The site on the archaeal Prefoldin subunit beta offered a binder little to bury. It was a helical surface, acidic at one end and basic toward the other, with only a leucine and two threonines providing a modest nonpolar patch between them. A binder had to fit that patch while accommodating opposite charges on either side.

Target sequence: MENLPSNVQHQISQFQQTQQRAQALANQKRQLEVNLKETEQALEELKKLDEDSTIYKSVGGIMAETDSADAKDELEDKKETLNLRVKTVERQQERINDKLEKMRAKIQDALRGQQSPADAA

Starting design, a 90-residue minibinder: PSEAERLRRAAVDIFFDVADEAADDPEFYERVIDILFPPVEGVIRAVRRYVHAGGRDERKLAAVRRAYRRVRRVAAALRRRIRARQRARQ

The predicted pose of the binder on its target:
Amino acid sequence: MENLPSNVQHQISQFQQTQQRAQALANQKRQLEVNLKETEQALEELKKLDEDSTIYKSVGGIMAETDSADAKDELEDKKETLNLRVKTVERQQERINDKLEKMRAKIQDALRGQQSPADAA
Amino acid sequence: PSEAERLRRAAVDIFFDVADEAADDPEFYERVIDILFPPVEGVIRAVRRYVHAGGRDERKLAAVRRAYRRVRRVAAALRRRIRARQRARQ
Repeated sequence: MENLPSNVQHQISQFQQTQQRAQALANQKRQLEVNLKETEQALEELKKLDEDSTIYKSVGGIMAETDSADAKDELEDKKETLNLRVKTVERQQERINDKLEKMRAKIQDALRGQQSPADAA
Repeated sequence: PSEAERLRRAAVDIFFDVADEAADDPEFYERVIDILFPPVEGVIRAVRRYVHAGGRDERKLAAVRRAYRRVRRVAAALRRRIRARQRARQ
């Protein structure tokens, strides 16, 4: 395989770009999942405390008092929004994986045509 | 399901529909998510507050409705921008 036609070279370049997008989505999902697990762990720890327990949260490097009910509400909101973000990334991963499969097939067909006699039609 | 729950589900459905429409425009996609996500979070929060108040507080239900209308307005504006960008790329 000495030289590839410019349209095939362009298709390979587009495939590599799309693979980079897929990797970025996977990295984003992993980070969201870490945040989600941390949020779930914080909720489990709050459930162990008395409802009258004093809770502190970090606000710009300053510890601020908050009550247990408000902290639980904020963490439940965060959990739900993180789940929504994860679902968004999963939908994009499905779309990009389908795109990559189609692009791979087109490149493979183009390479077979490269090694086969030209279409006689 | 309650009106508040139906509106929360509708807001989430709108969010995914708009995100899917923007999926083929990666330069704009992240901006679409950043603009639309806060209104959707607003609905989620308003519904939680309504449920915590016993699910009968009409002022809190009105807040759910207002938050949902904001989602619809923002989504409609984003859909117009998505379609305009699609035409310019064709």

All structures here were modelled, and every binding outcome is a prediction drawn from those models, not a measurement.

The starting design met the target with two helices. On helix 1, Val12, Phe15 and Phe16 covered the area around target Leu84 and Thr88, flanked by salt bridges from Arg8 to target Glu80 and from Asp20 to target Arg91. Helix 2 ran from Tyr29, beside target Gln92, to Arg48, which paired with target Asp73 and Asp77. Each trial was compared with the working design, meaning the highest-ranked design up to that point.

## Trial 1: D20L/F37H

The pair D20L/F37H was a large predicted loss. Binder Asp20 had formed a salt bridge with target Arg91, while Phe37, on helix 2, had rested against target Thr81, Leu84 and Arg85. The variant could not be placed reliably. Either the missing charge or the more polar ring could have been responsible.

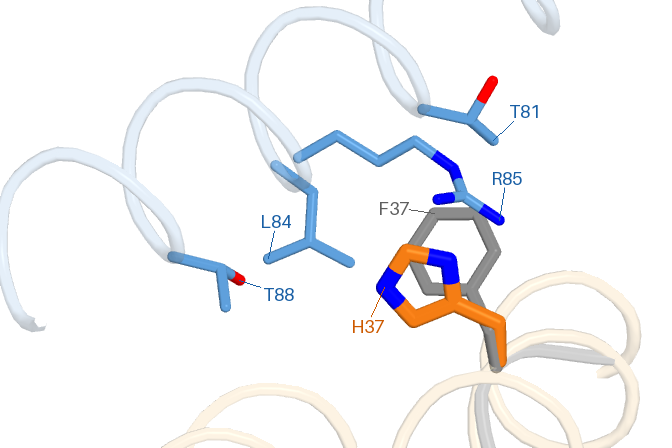
F37H with the variant laid onto the earlier pose, showing the old side chain in gray, the new in orange, and target Thr81, Leu84, Arg85 and Thr88 in blue. Here and below, any dashes link polar atoms that lie close in one sampled model; the text counts only contacts that most of the models share.

## Trial 2: I44E

With I44E, the design ranked far lower. Binder Ile44, on helix 2, had lain against target Glu80. No dependable pose emerged, but a carboxylate here would plausibly sacrifice nonpolar contact and repel that glutamate.

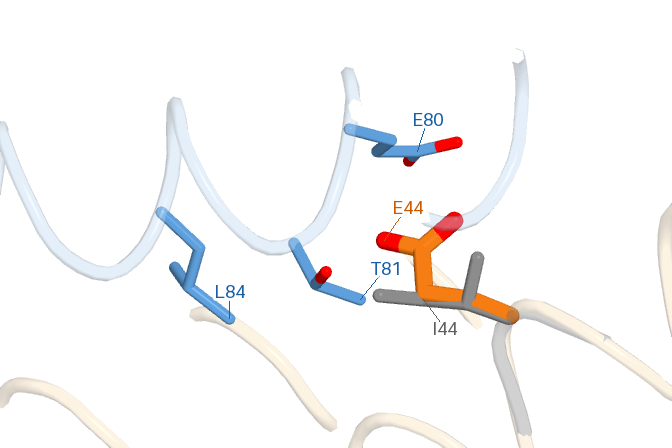
I44E, laid onto the earlier pose, with target Glu80, Thr81 and Leu84.

## Trial 3: R8Y/Y29H

R8Y/Y29H was predicted to be harmless. Binder Tyr8 only grazed target Glu80, where arginine had made a salt bridge. His29 kept the contact with target Gln92 and added a hydrogen bond, and binder Arg45 settled against target Asp77. These changes may have offset one another, and neither substitution was kept.

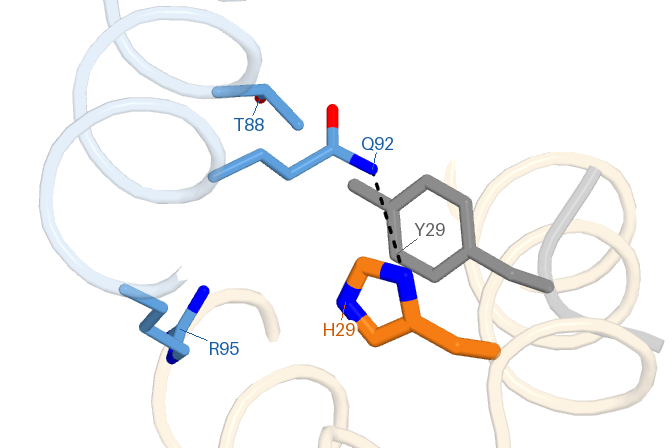
Y29H with target Thr88, Gln92 and Arg95.

## Trial 4: I44K

The substitution I44K was expected to hurt. Lysine might have complemented target Glu80, which the binder's isoleucine had touched, but the variant had no reliable pose. Since both charges ranked lower here, the position probably needed nonpolar bulk against the glutamate's carbon chain.

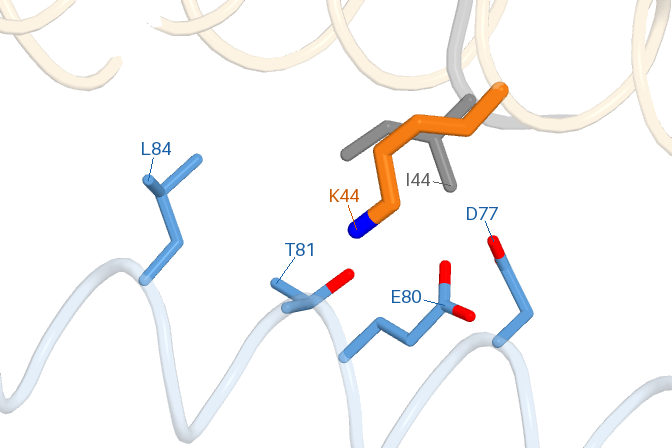
I44K with target Asp77, Glu80, Thr81 and Leu84.

## Trial 5: F37Y

F37Y ranked lower than the working design. It added only a hydroxyl to the binder ring that had met target Thr81, Leu84 and Arg85, yet the binding geometry became uncertain. That spot may have lacked the room or the hydrogen-bond partner for a polar tip.

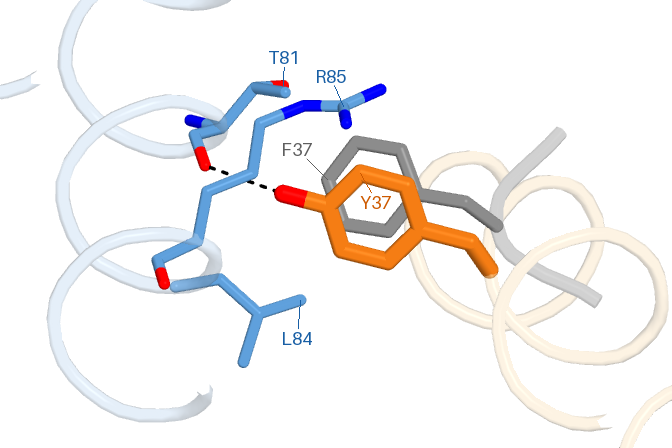
F37Y with target Thr81, Leu84 and Arg85.

## Trial 6: R45Y

R45Y left the ranking about level and was not retained. On binder helix 2, Arg45 had only brushed target Asp77, whereas tyrosine lay against it more fully. The closer contact brought no evident advantage.

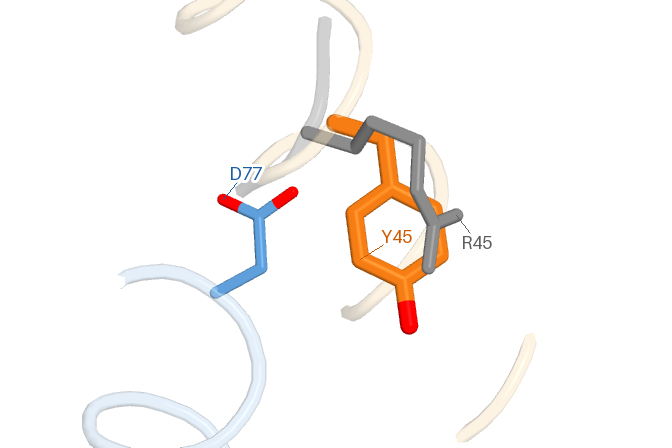
R45Y beside target Asp77.

## Trial 7: V51E

V51E was predicted to be harmless. Neither valine nor glutamate at this helix 2 position held a lasting contact with the target, which probably explained the tolerance. The starting sequence remained the working design.

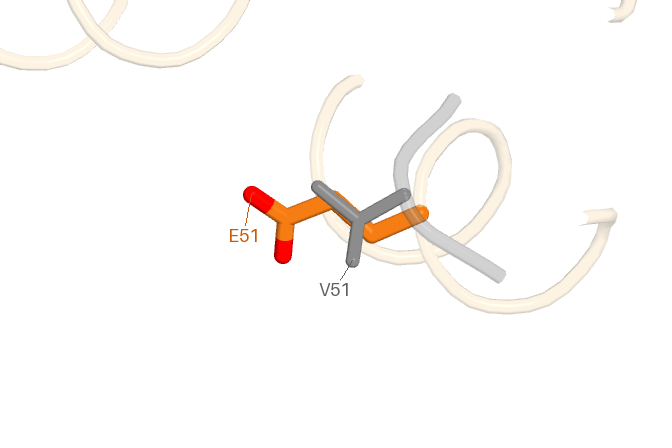
V51E, with no target residue near enough to be drawn.

## Trial 8: F16S/R48H

Together, F16S/R48H were predicted to be harmful. Binder Phe16 had spanned target Leu84, Lys87, Thr88 and Arg91, and Arg48 had bridged to target Asp73 and Asp77. Serine is much smaller and histidine mostly uncharged, so either could have weakened the modelled interface. The variant gave no trustworthy pose, and the two effects could not be separated.

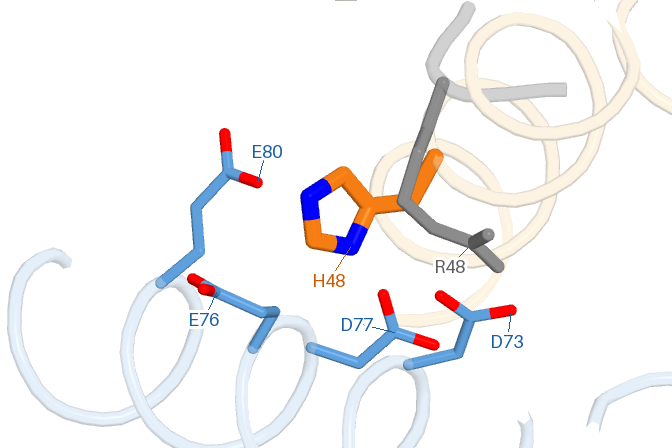
R48H with target Asp73, Glu76, Asp77 and Glu80.

## Trial 9: F37L

F37L brought neither a predicted gain nor a loss and was set aside. Leucine still met target Thr81 and Arg85 but no longer reached Leu84. Binder Glu41 gained a hydrogen bond to target Thr81, while Arg48 lost its close packing with target Asp77. An aromatic ring seemed dispensable at position 37.

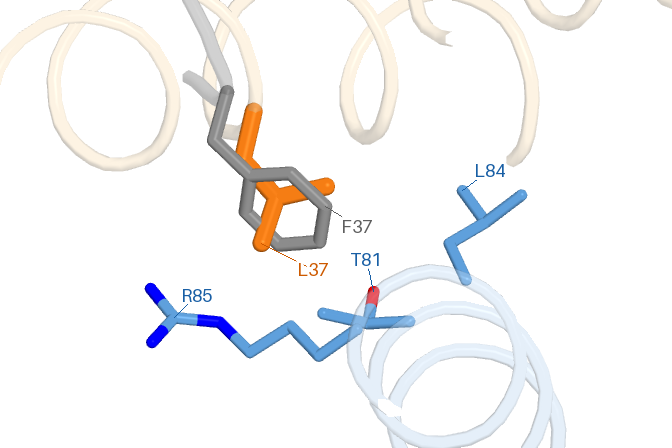
F37L with target Thr81, Leu84 and Arg85.

## Trial 10: F37I

F37I ranked higher and entered the working design. Isoleucine kept only the contact with target Thr81, but binder Ile33, one turn away, now rested on target Thr88. Its compact, beta-branched shape may have let helix 2 seat better than phenylalanine or leucine allowed, without the polarity of tyrosine or histidine.

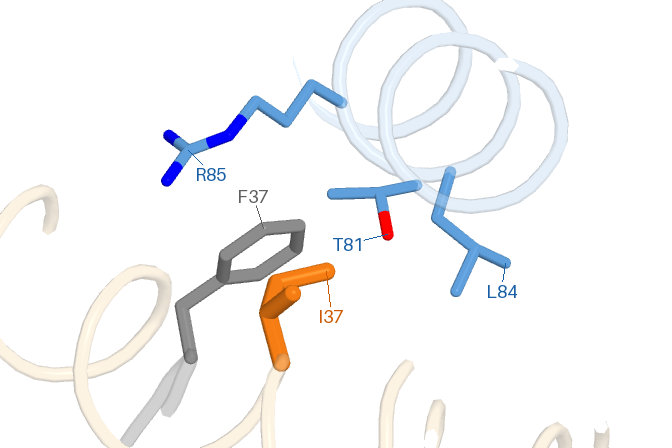
F37I with target Thr81, Leu84 and Arg85.

## Trial 11: I33V

I33V was expected neither to help nor to hurt, and was not kept. Binder Ile33 had sat against target Thr88, while the shorter valine only skimmed Thr88 and Arg85. A new hydrogen bond from binder Tyr29 to the backbone of target Thr88 may have compensated.

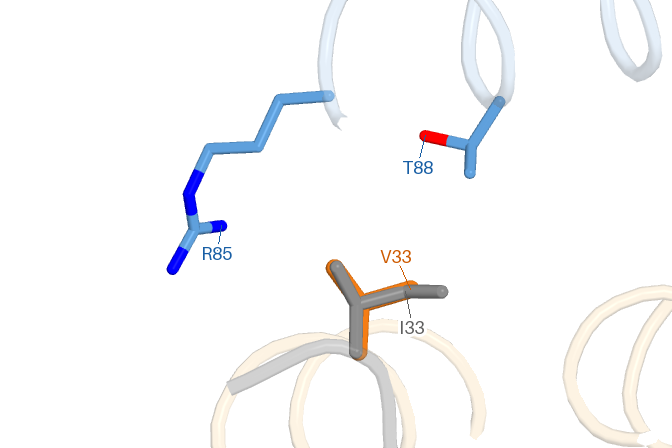
I33V with target Arg85 and Thr88.

## Trial 12: A23Y/E41Y

The A23Y/E41Y variant ranked far lower. Ala23, on binder helix 1, had fitted against target Arg95, and Glu41, on helix 2, had lightly touched target Thr81. Either bulky ring might have crowded the interface, but with no reliable pose the cause remained open.

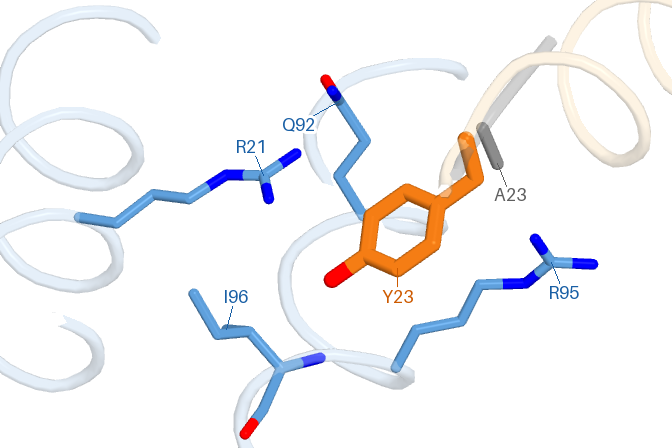
A23Y with target Arg21, Gln92, Arg95 and Ile96.

## Trial 13: F16E

F16E was predicted to be harmless. The binder's ring had contacted target Leu84, Lys87 and Arg91. Glutamate instead formed salt bridges with both basic residues and stayed against Arg91, adding a hydrogen bond involving the backbone. Elsewhere, binder Ile33 lost touch with target Thr88, and Asp34 lost its salt bridge to target Arg85. Charge pairing apparently made up for the losses, but Phe16 stayed in the working design.

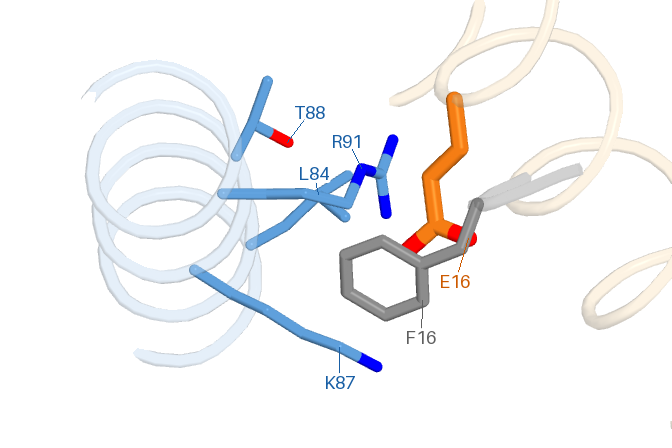
F16E with target Leu84, Lys87, Thr88 and Arg91.

## Trial 14: V12I/Y29K

V12I/Y29K produced a large predicted loss. Binder Val12 had been in marginal contact with target Leu84, and Tyr29 had leaned on target Gln92. The variant's placement was uncertain. Lysine may have been repelled by the target's basic end, although the extra bulk at position 12 could also have mattered.

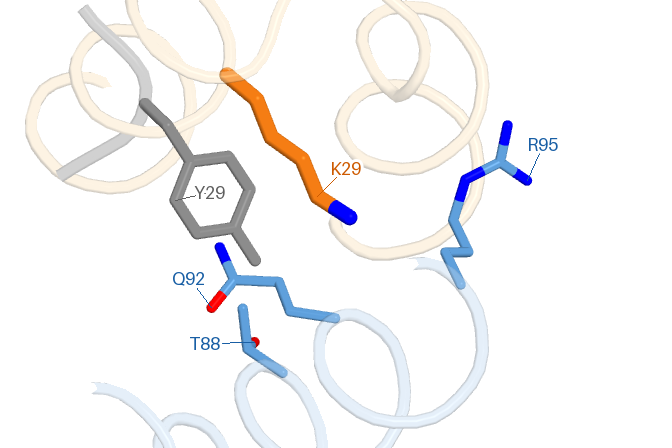
Y29K with target Thr88, Gln92 and Arg95.

## Trial 15: Y29H/H52R

Y29H/H52R was predicted to be helpful, and both substitutions were carried forward. His29 preserved the contact with target Gln92. Farther along helix 2, binder His52 had lacked a stable partner, whereas arginine reached target Asp73 in a salt bridge. That new pairing at the acidic end was a plausible explanation, but neither substitution was tested alone.

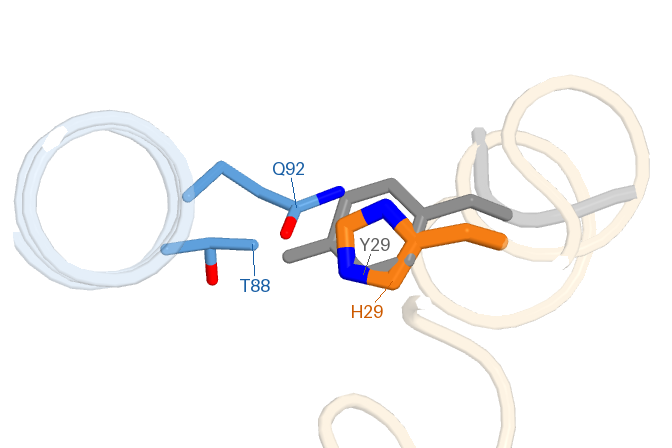
Y29H with target Thr88 and Gln92.

## Trial 16: R45N

With R45N, the design ranked far lower. In the working design, binder Arg45 now formed a salt bridge with target Asp77. Asparagine kept contact but could not supply the charge, and binder Arg48 also lost its bridge to target Asp73. Tyrosine had been tolerated when Arg45 was scarcely engaged, so the value of this charge seemed to depend on the surrounding interface.

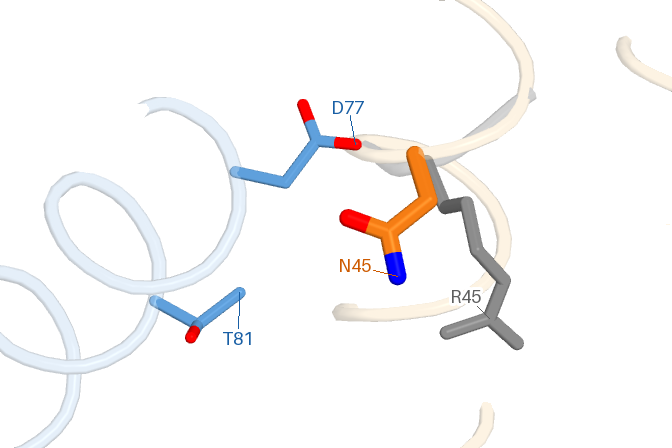
R45N, with the old binder laid onto the new pose, beside target Asp77 and Thr81.

## Trial 17: E41L

E41L gave a predicted gain and joined the working design. Binder Glu41 had held its negative charge close to target Asp77, and leucine kept the contact without that charge. Relief of repulsion probably outweighed the loss of binder Ile33's contact with target Arg85 and of Arg48's salt bridge to target Asp73.

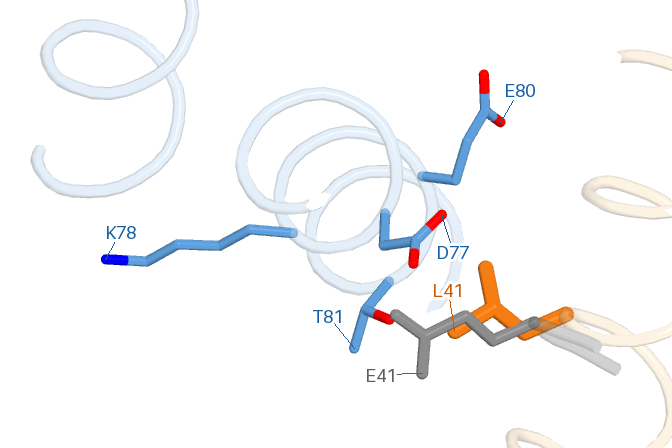
E41L with target Asp77, Lys78, Glu80 and Thr81.

## Trial 18: D20E/I33V

D20E/I33V ranked about level with the working design and was not adopted. Binder Asp20 had paired with target Arg91 and Arg95, while glutamate paired only with Arg95. Val33 again made only glancing contact with target Arg85 and Thr88. A new salt bridge from binder Asp24 to target Arg95 may have balanced these losses.

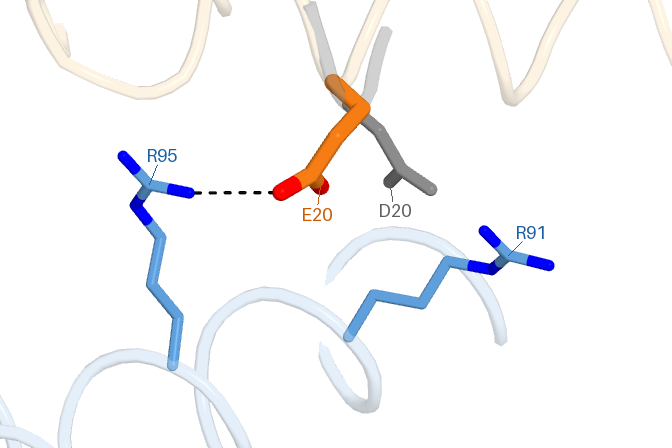
D20E with target Arg91 and Arg95.

## The resulting design

The best design came from trial 17. It carried Y29H/F37I/E41L/H52R, ranked far higher than the start and had a confidently predicted interface.

Final sequence: PSEAERLRRAAVDIFFDVADEAADDPEFHERVIDILIPPVLGVIRAVRRYVRAGGRDERKLAAVRRAYRRVRRVAAALRRRIRARQRARQ

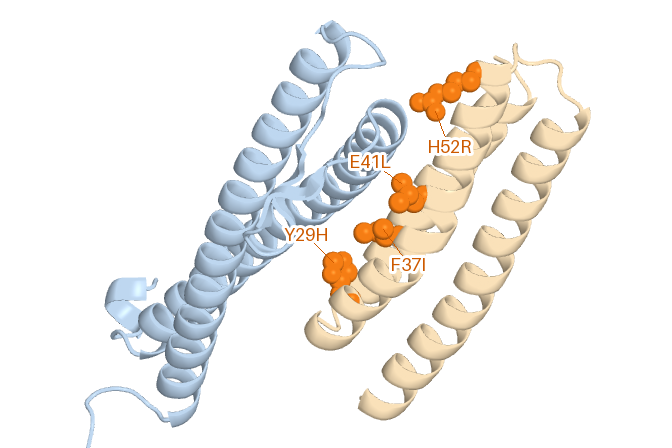
The whole final complex, with the target in pale blue, the binder in pale orange and the side chains that differ from the start as orange spheres.

## What this target wants

At the acidic end, the predictions favored long, positively charged side chains. Binder Arg45, Arg48 and Arg52 engaged the cluster of target Asp73, Glu76 and Asp77, with the most direct evidence for Arg45. Binder Arg8 paired with target Glu80 but appeared replaceable. Positions 41 and 44 did best with nonpolar leucine and isoleucine, even though both faced acidic residues.

In the middle, the models favored isoleucine at binder position 37, against target Thr81 and Arg85. Binder Phe15, Phe16 and Ile33 covered the patch around target Leu84 and Thr88, though position 16 also accepted glutamate and position 33 valine. Toward the basic end, binder Asp34 paired with target Arg85, and Asp20 with target Arg91 and Arg95. The small Ala23 lay against target Arg95, and a tyrosine or histidine ring at position 29 met target Gln92.

The predictions argued against either charge at binder position 44, an acid at 41, tyrosine at 37, and removing Arg45 once it had formed its salt bridge. They also disfavored D20L/F37H, F16S/R48H, A23Y/E41Y and V12I/Y29K, though only as pairs.